Side-chain replacements in an antibody Fv directed at a Streptomyces LuxR-family protein

A surface that mixes acidic, basic and nonpolar side chains poses a chemical problem: a binder must cover the nonpolar groups while compensating any charges it removes from water. The target, a LuxR-family regulatory protein from Streptomyces, presented such a surface across its helices and loops. All structures and changes in binding described here were predicted, not measured.

Target sequence: MLRSSEEIKTAIVKLLSQGYDDKVVAKRLGISLRTFQPHLADIMRRIGARNRLHAGYLLRDLDISHEKAVEQQER

Starting Fv: VH: QVQLVQSGAELKKPGSSVKVSCKASGYTFKSYFINWVKQAPGQGLEWIGRILTGNGDTHYNQDFKDKATLTVDKSTNTAYMELSSLRSEDTAVYYCARGGITPGMDWGQGTLVTVSS VL: DIQMTQSPSTLSASVGDRVTITCKASENIDNDVSWYQQKPGKAPKLLIYGASNLQTGVPSRFSGSGSGTDFTLTISSLQPDDFATYYCGQDYKLPYTFGQGTKVEVK

In silico complex, binder last:
């Protein structure tokens, strides 16, 4: 695989937020729809989204990065 | 440096309410949840709920949905938790904590709320 | 709701000991476990996230392992600063839940 699971999930969110449907997103990422769907389901579960519209509402602002604590020092 | 600074200890009578504040600095406030966690004396940790500070969306533990109300003031980078109809069982230290997916990346110092008749 | 069960509840240890704390989830939670350290009168501190990732600034003597339902926090050589209570917590689904805690105390 060219990407980690977390990199795939981040890319899915980015492309969906640009208005592409699932099949187009999967094609752009070079994965099958069968591979795409479990990643999206995992995202939805972990952010507590009740449906896809709610997921979009949450993901507009939420940073879903796993491995990185965002450390910004301005002193 | 991420900081979450909470308001001071409160001594309250049963039936009253309390509003605890959590002022955040050192990170992009709108991009994370603020979680609230209860720790009763000598007890473990219990998640109350969270608020996505960018848009105000909330998720509550069902056990607290009639007890706690979470709000945010984006202009002051401050999250609030109000506890209503206080009872002795609400005596605890209450923490705010920053989280994305992982809750508790950074924690406030805690606010002791004591409910005594 | 997902229950997280820690063992042991209390652990007596000496400086230099290898310490192992376990946490069992009531259902599969992939690797969505964090470990926290709490000292008396202080807030919890994140040590490990995603079962095995060391948080920035945490000493390398701390490590985490496991997946599915069984997870372990290990302190390879206990230091005086490590006497504390430890909690696991899951972020697989809401509501977030924590283990009941493991107090590591001086032998």
């Amino acid at each position: 695989m060219l990407r980690s699971s977390e990199e795939i999930k981040t890319a899915i969110v980015k492309l969906l937020s640009q208005g592409y449907d699932d099949k187009v997103v999967a094609k752009r990422l070079g994965i099958s729809l069968r591979t795409f769907q479990p990643h999206l389901a995992d995202i939805m579960r972990r952010i507590g989204a009740r449906n896809r519209l709610h997921a979009g509402y949450l993901l507009r602002d939420l940073d879903i990065s796993h491995e990185k604590a965002v450390e910004q020092q301005e002193r | 440096q991420v900081q979450l600074v909470q308001s001071g200890a409160e001594l309250k009578k049963p039936g009253s309410s309390v509003k605890v504040s959590c002022k955040a600095s050192g990170y992009t406030f709108k991009s994370y949840f603020i979680n609230w966690v209860k720790q009763a004396p000598g007890q473990g940790l219990e998640w109350i709920g969270r608020i996505l500070t960018g848009n105000g969306d909330t998720h509550y533990n069902q056990d607290f949905k009639d007890k706690a109300t979470l709000t945010v003031d984006k202009s002051t980078n401050t999250a609030y938790m109000e506890l209503s109809s206080l009872r002795s069982e609400d005596t605890a230290v209450y923490y705010c904590a920053r989280g994305g997916i992982t809750p508790g990346m950074d924690w406030g110092q805690g606010t002791l709320v004591t409910v005594s008749s | 709701d997902i229950q997280m069960t820690q063992s042991p509840s209390t652990l007596s240890a000496s400086v230099g000991d290898r310490v192992t704390i376990t946490c069992k989830a009531s259902e599969n939670i992939d690797n969505d476990v964090s470990w926290y350290q709490q000292k008396p009168g202080k807030a919890p501190k994140l040590l490990i996230y995603g079962a095995s990732n060391l948080q920035t600034g945490v000493p390398s003597r701390f490590s985490g392992s496991g997946s599915g339902t069984d997870f372990t926090l290990t302190i390879s050589s206990l230091q005086p600063d490590d006497f504390a209570t430890y909690y696991c917590g899951q972020d697989y689904k809401l509501p977030y839940t924590f283990g009941q805690g493991t107090k590591v105390e001086v032998k």

Numbering is sequential along each chain and follows no antibody scheme. Binder residues are labelled heavy-chain or light-chain, and unlabelled residues belong to the target. Each mutant was made from, and compared with, the best design so far, called the incumbent.

The first mutant combined heavy-chain M105Y with light-chain D32Y. The methionine had no persistent target contact, while the aspartate formed a salt bridge with Arg46. In the presence of these replacements, predicted binding appeared greatly enhanced, and both were carried forward. Heavy-chain Tyr105 lay against His66 and Glu67, and light-chain Tyr32 hydrogen-bonded to Asp42 while packing against it and Arg46. Light-chain Asp30 lost its salt bridge to Arg45. Added packing and less negative charge near Asp42 may have outweighed the lost ion pairs, although neither replacement was tested alone.

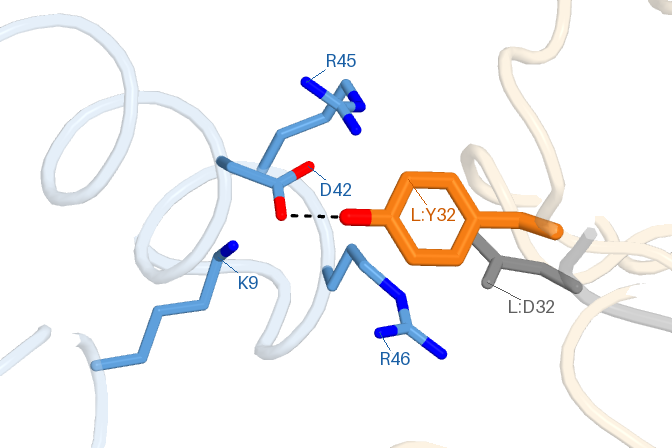
Light-chain D32Y, with the old side chain gray, the new one orange, and target Lys9, Asp42, Arg45 and Arg46 blue. The close-ups each come from a single predicted structure, whose polar contacts are dashed; the description keeps to bonds found in a majority of the models.

Heavy-chain N55A came with light-chain Y32N, Y49W and D91E. The old residues contacted, respectively, Tyr57, the Asp42 and Arg46 pair, His66, and Arg46. When these replacements were introduced, the computed verdict for binding was impairment. The alanine and tryptophan kept their predecessors' packing partners, and light-chain Asn32 hydrogen-bonded to Arg46, but light-chain Glu91 made no lasting contact. Loss of the ring and salt bridge around Arg46 was a plausible cause.

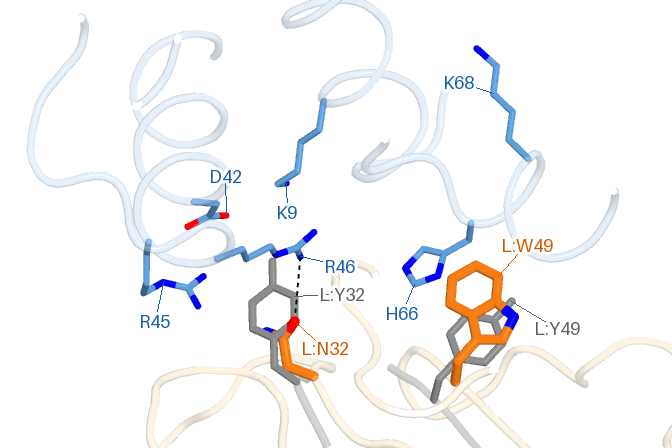
Light-chain Y32N and Y49W with target Asp42, Arg46 and His66.

Heavy-chain Y32R and Y105Q replaced one tyrosine that grazed Leu62 and Asp63 and another that rested on His66 and Glu67. With these in place, the binder was predicted to underperform the incumbent by a wide margin. The arginine formed salt bridges with Asp63 and Glu67, and the glutamine retained both packing partners. However, heavy-chain Lys30 lost its salt bridge to Asp61, and heavy-chain Asn55 its backbone hydrogen bond to Tyr57. The new ion pairs may not have repaid these losses and the cost of desolvation.

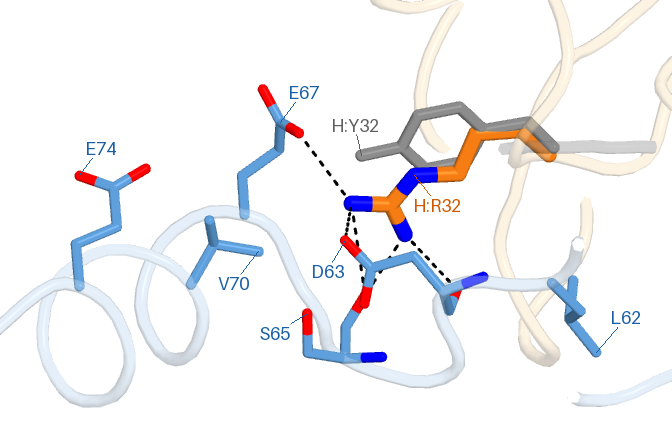
Heavy-chain Y32R with target Leu62, Asp63, Ser65 and Glu67.

Light-chain D91Y and Y92I replaced an aspartate that held Arg46 by a salt bridge and a backbone hydrogen bond, and a tyrosine that lay against Arg45. As long as both were included, the binder was expected to fall far behind the incumbent. The isoleucine preserved the packing and backbone hydrogen bond with Arg45, whereas light-chain Tyr91 hardly reached Arg46. This pointed to the missing carboxylate as the likelier cause.

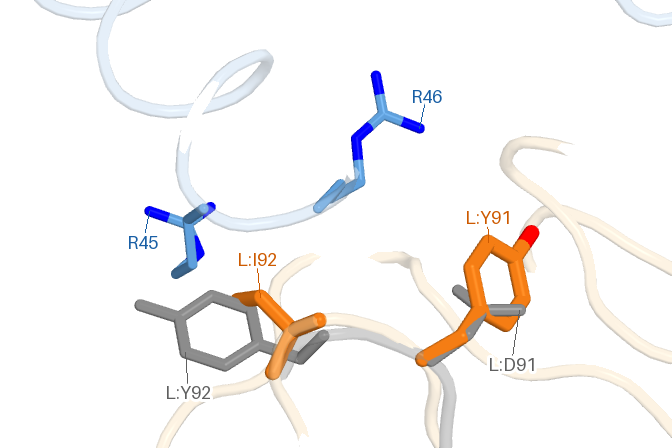
Light-chain D91Y and Y92I with target Arg45 and Arg46.

Heavy-chain T28K and S31V altered a threonine in marginal contact with Glu74 and a serine whose backbone hydrogen-bonded to that of Asp63. In their presence, modelled binding appeared diminished. The valine kept the backbone bond and packed against Asp61 and Asp63, while the new lysine only brushed Gln73. Heavy-chain Lys30 lost its salt bridge to Asp61, suggesting that nonpolar contact was a poor exchange beside these carboxylates.

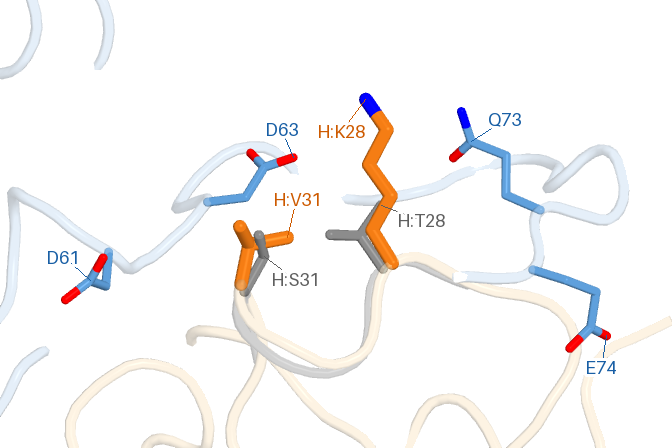
Heavy-chain T28K and S31V with target Asp61, Asp63, Gln73 and Glu74.

Heavy-chain F33R and light-chain Y92N replaced rings that rested on Leu62 and Arg45, respectively. When they were introduced, the predicted verdict was severe impairment. The complex could not be modelled reliably, so the new contacts were unknown. A charge against Leu62 would probably be costly, but its effect could not be separated from that of the light-chain change.

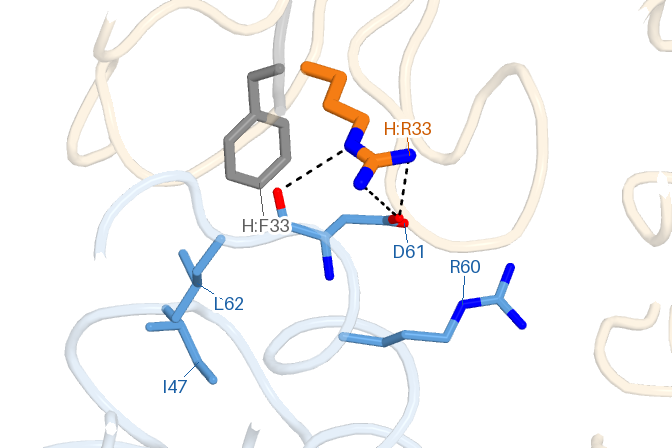
Heavy-chain F33R with target Ile47, Arg60, Asp61 and Leu62.

Heavy-chain N55V, D57E and Y105F accompanied light-chain Y32K. In the heavy chain, the asparagine had hydrogen-bonded to Tyr57, the aspartate had contacted His54 and Leu58, and the tyrosine had met His66 and Glu67. The light-chain tyrosine had covered Asp42 and Arg46. With all four replacements in place, the modelled binder underperformed the incumbent. The valine packed against Tyr57 and Arg60, the glutamate kept the aspartate's contacts, and the phenylalanine found no stable partner. The lysine paired with Asp42 but sat near Lys9. The binder also shifted, separating heavy-chain Leu52 from Leu62 and heavy-chain His59 from Gly48. Either charge repulsion or this displacement could have contributed.

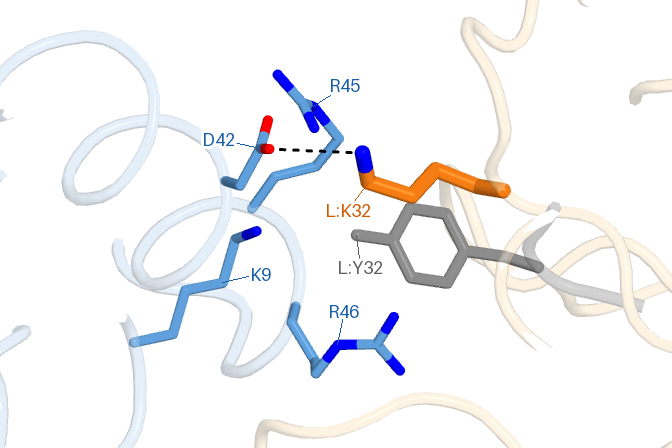
Light-chain Y32K with target Lys9, Asp42, Arg45 and Arg46.

Heavy-chain N55V was next paired with heavy-chain I101E, changing the asparagine at Tyr57 and an isoleucine that lay against Arg46 and Ile64. As long as this pair was included, the binder was predicted to trail the incumbent badly. No dependable binding geometry emerged. Although Arg46 offered an opposite charge, partly burying a carboxylate beside Ile64 may have been too expensive.

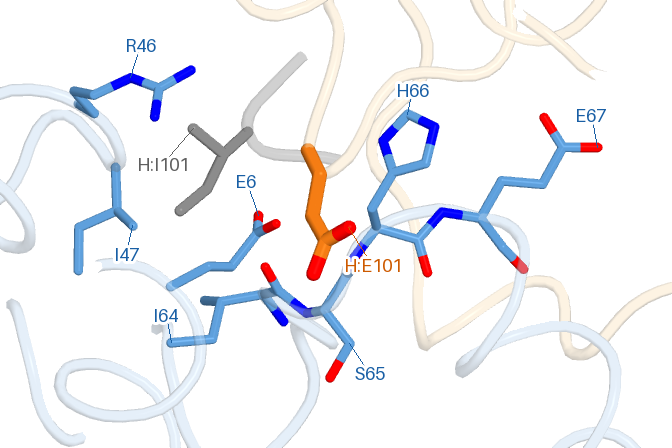
Heavy-chain I101E, laid onto the earlier design's pose, with target Arg46, Ile47 and Ile64.

Heavy-chain G100S and I101L changed a glycine that skimmed Leu62 and Asp63, and the same isoleucine at Arg46 and Ile64. In their presence, computed binding appeared enhanced, and this mutant became the incumbent. The serine hydrogen-bonded to the backbone of Asp63, and the leucine reached Ile47 as well as Arg46 and Ile64. A small hydroxyl-bearing residue and a differently branched hydrocarbon apparently improved the fit, with their separate shares unresolved.

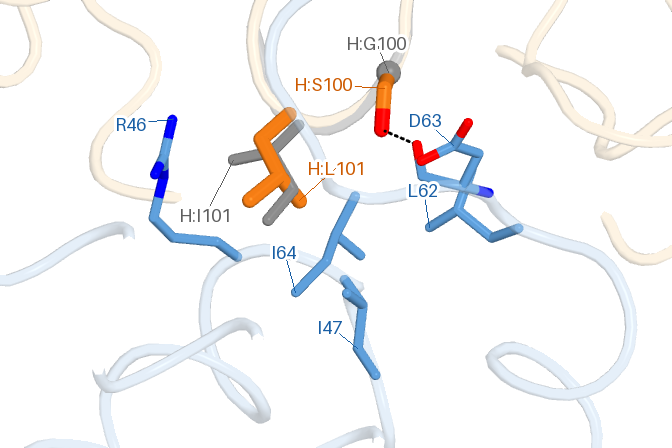
Heavy-chain G100S and I101L with target Arg46, Ile47, Asp63 and Ile64.

Heavy-chain Y32F and S100A each removed a hydroxyl. In the incumbent, the tyrosine hydrogen-bonded to Glu67 and the serine to the Asp63 backbone. When both replacements were introduced, the computed verdict was impairment. The phenylalanine still lay against Asp63, but both hydrogen bonds disappeared, and heavy-chain Tyr105 lost contact with Glu67. At least one of the hydroxyls therefore seemed useful.

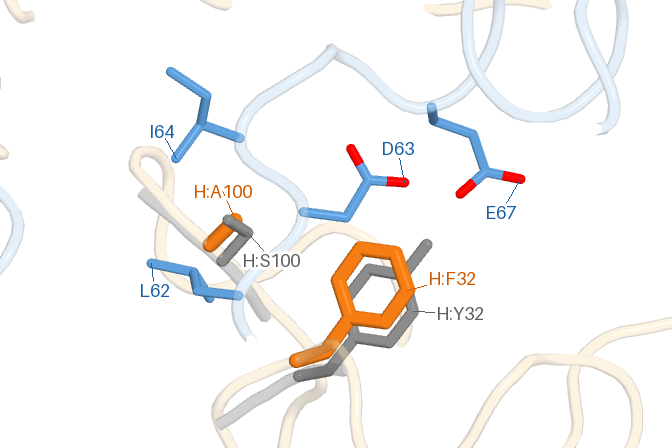
Heavy-chain Y32F and S100A with target Leu62, Asp63, Ile64 and Glu67.

Heavy-chain Y105K and light-chain Y32W replaced the tyrosine at His66 and Glu67 and the one at Asp42 and Arg46. With these in place, the binder was predicted to underperform the incumbent. The lysine touched His66 and formed a salt bridge with Glu67, while the tryptophan reproduced its predecessor's hydrogen bond and packing. The contacts did not explain the decline.

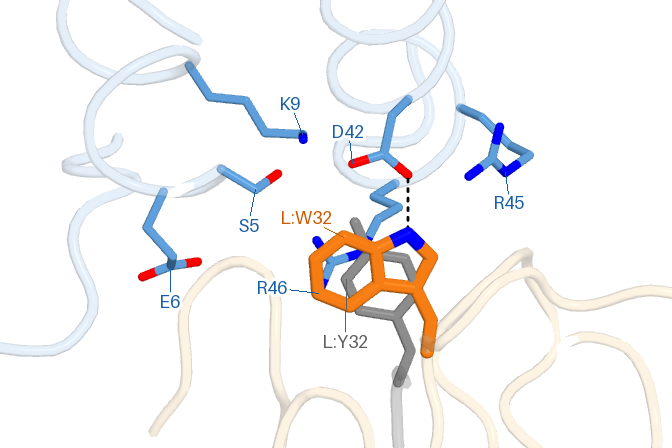
Light-chain Y32W with target Glu6, Lys9, Asp42 and Arg46.

Heavy-chain N55R and S100Y replaced residues that hydrogen-bonded to the backbones of Tyr57 and Asp63, respectively. As long as they were included, the binder was expected to fall far short of the incumbent. Its placement on the target was uncertain. Both side chains had grown considerably, so crowding was a possible reason.

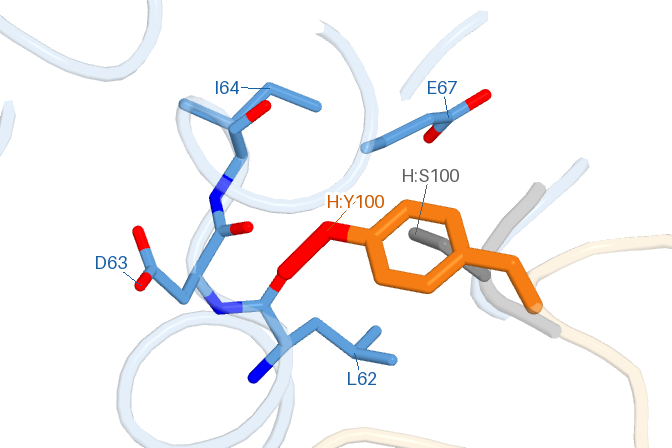
Heavy-chain S100Y with target Leu62, Asp63, Ile64 and Glu67.

Heavy-chain L101H and Y105F were combined with light-chain Y32H and Y92A. The leucine had contacted Arg46, Ile47 and Ile64, and the tyrosines had together covered His66, Glu67, Asp42, Arg46 and Arg45. In the presence of these replacements, predicted binding appeared greatly diminished. No trustworthy model of the complex resulted. Packing was probably weakened at several places, and no single replacement could be blamed.

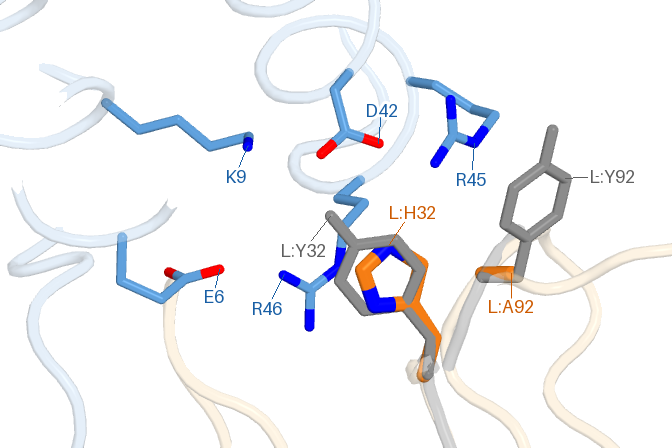
Light-chain Y32H and Y92A, laid onto the earlier design's pose, with target Asp42, Arg45 and Arg46.

Heavy-chain N55F and S100T again changed the partners of the Tyr57 and Asp63 backbones. When they were introduced, the modelled verdict was severe impairment. The phenylalanine packed against Tyr57 and the threonine against Leu62, but neither kept the hydrogen bonds. The binder moved, and Glu67 lost both a salt bridge with heavy-chain Arg98 and its contact with heavy-chain Tyr105. The added bulk may have pushed these polar partners out of register.

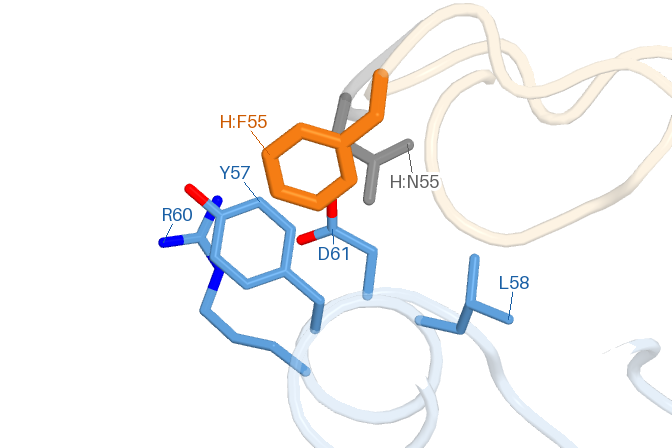
Heavy-chain N55F with target Tyr57, Leu58, Arg60 and Asp61.

Heavy-chain L101N and Y105A replaced the leucine at Arg46, Ile47 and Ile64 and the tyrosine at His66 and Glu67. With both in place, the binder was computed to underperform the incumbent greatly. New contacts could not be assigned with confidence. Asparagine resembles leucine in shape, so its polarity was a reasonable suspect, although the lost ring may also have mattered.

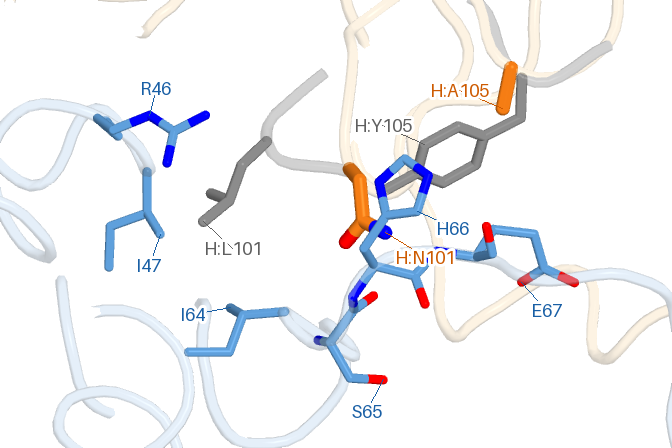
Heavy-chain L101N and Y105A, laid onto the earlier design's pose, with target Ile47, Ile64, His66 and Glu67.

Heavy-chain N55V, D57E and Y105S came with light-chain N53K. The old heavy-chain residues had hydrogen-bonded to Tyr57, hydrogen-bonded to His54, and covered His66 and Glu67, respectively, while the light-chain asparagine had no regular partner. As long as all four replacements were included, the binder was predicted to outbind the incumbent, and they were carried forward. Light-chain Lys53 formed a salt bridge with Glu6. The valine rested on Tyr57, the glutamate retained His54 and Leu58, and the serine only grazed His66 and Glu67. Heavy-chain His59 lost contact with Gly48, and heavy-chain Arg98 its salt bridge with Glu67. The new ion pair may have offset these losses. Heavy-chain N55V and D57E had also appeared together in a lower-ranked mutant, so the accompanying replacements evidently mattered.

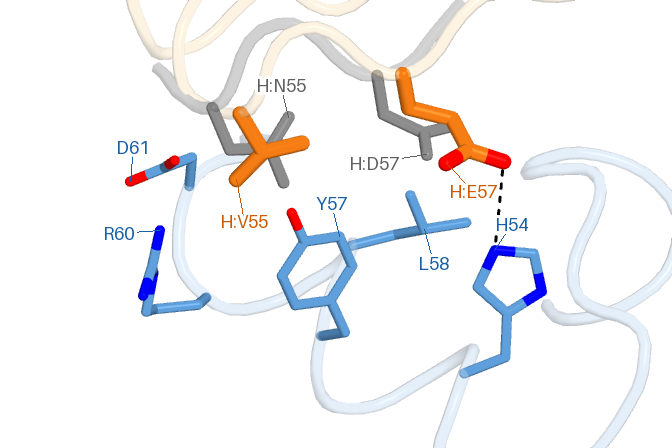
Heavy-chain N55V and D57E with target His54, Tyr57 and Leu58.

Heavy-chain S105F and light-chain K53N changed the serine near His66 and Glu67 and the lysine paired with Glu6. In their presence, predicted binding appeared diminished. Neither new residue engaged the target consistently, and the binder shifted, losing the packing of heavy-chain Leu52 against Leu62 and of heavy-chain Leu101 against Arg46, as well as the hydrogen bond from heavy-chain Ser100 to Asp63. The result was consistent with a useful Glu6 salt bridge, but phenylalanine at heavy-chain position 105 had accompanied a shift before and could have shared responsibility.

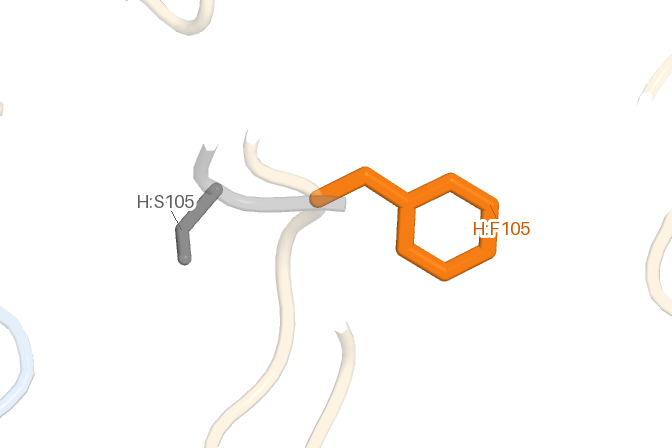
Heavy-chain S105F, with the old binder laid onto the new pose and no target residue close enough to be drawn.

Heavy-chain S31E and L101S replaced a serine that hydrogen-bonded to the backbones of Asp61 and Asp63, and the leucine that lay against Arg46, Ile47 and Ile64 while its backbone hydrogen-bonded to Arg46. When they were introduced, the computed verdict for binding was severe impairment, and the incumbent was retained. The modelled complex was too uncertain for new contacts to be identified. A glutamate may have been repelled by Asp61 and Asp63, and a small polar serine would probably have covered the two target isoleucines poorly, but these effects could not be told apart.

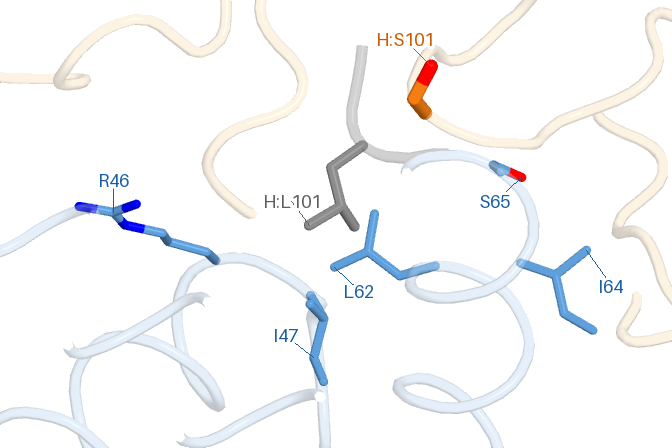
Heavy-chain L101S with target Arg46, Ile47, Leu62 and Ile64.

The best design overall thus carried heavy-chain N55V, D57E, G100S, I101L and M105S with light-chain D32Y and N53K. Its predicted binding was far better than that of the starting Fv, and its interface was modelled with confidence.

Final Fv: VH: QVQLVQSGAELKKPGSSVKVSCKASGYTFKSYFINWVKQAPGQGLEWIGRILTGVGETHYNQDFKDKATLTVDKSTNTAYMELSSLRSEDTAVYYCARGSLTPGSDWGQGTLVTVSS VL: DIQMTQSPSTLSASVGDRVTITCKASENIDNYVSWYQQKPGKAPKLLIYGASKLQTGVPSRFSGSGSGTDFTLTISSLQPDDFATYYCGQDYKLPYTFGQGTKVEVK

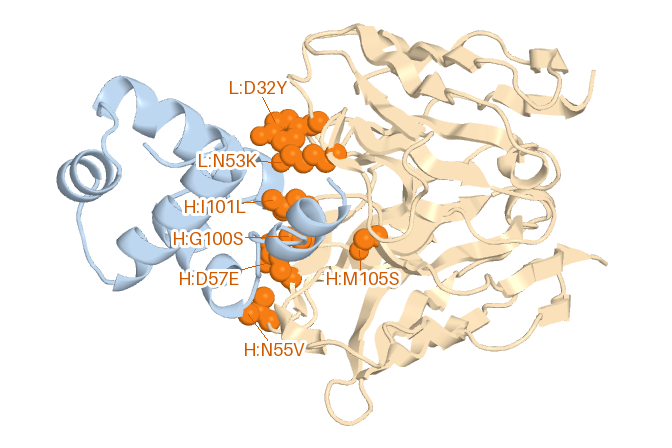
The final complex, with the target pale blue, the binder pale orange, and side chains that differ from the start as orange spheres.

The predictions favored a nonpolar centre, with heavy-chain Leu101 against Arg46, Ile47 and Ile64, heavy-chain Phe33 against Leu62, and heavy-chain Leu52 against Leu58 and Leu62. Along the adjoining target loop, they favored small hydrogen-bonding residues, heavy-chain Ser31 and Ser100, beside heavy-chain Tyr32. At the charged helix, the preferred set was light-chain Asp91 as a short carboxylate for Arg46, light-chain Tyr32 as a hydrogen-bonding ring over Asp42 and Arg46, and light-chain Tyr92 against Arg45. At the edges, light-chain Lys53 at Glu6, heavy-chain Val55 at Tyr57 and heavy-chain Glu57 at His54 were favored as a group, in whose company heavy-chain position 105 needed no ring.

The predictions disfavored mutants with polar or charged residues at heavy-chain position 101, valine or glutamate at heavy-chain position 31, arginine at heavy-chain position 32 or 33, the bulkier threonine or tyrosine at heavy-chain position 100, phenylalanine at heavy-chain position 105, or substitutes for light-chain Tyr32, Asp91 or Tyr92. Because replacements always came in combination, each preference remained an inference, but an added salt bridge was no guarantee of better predicted binding.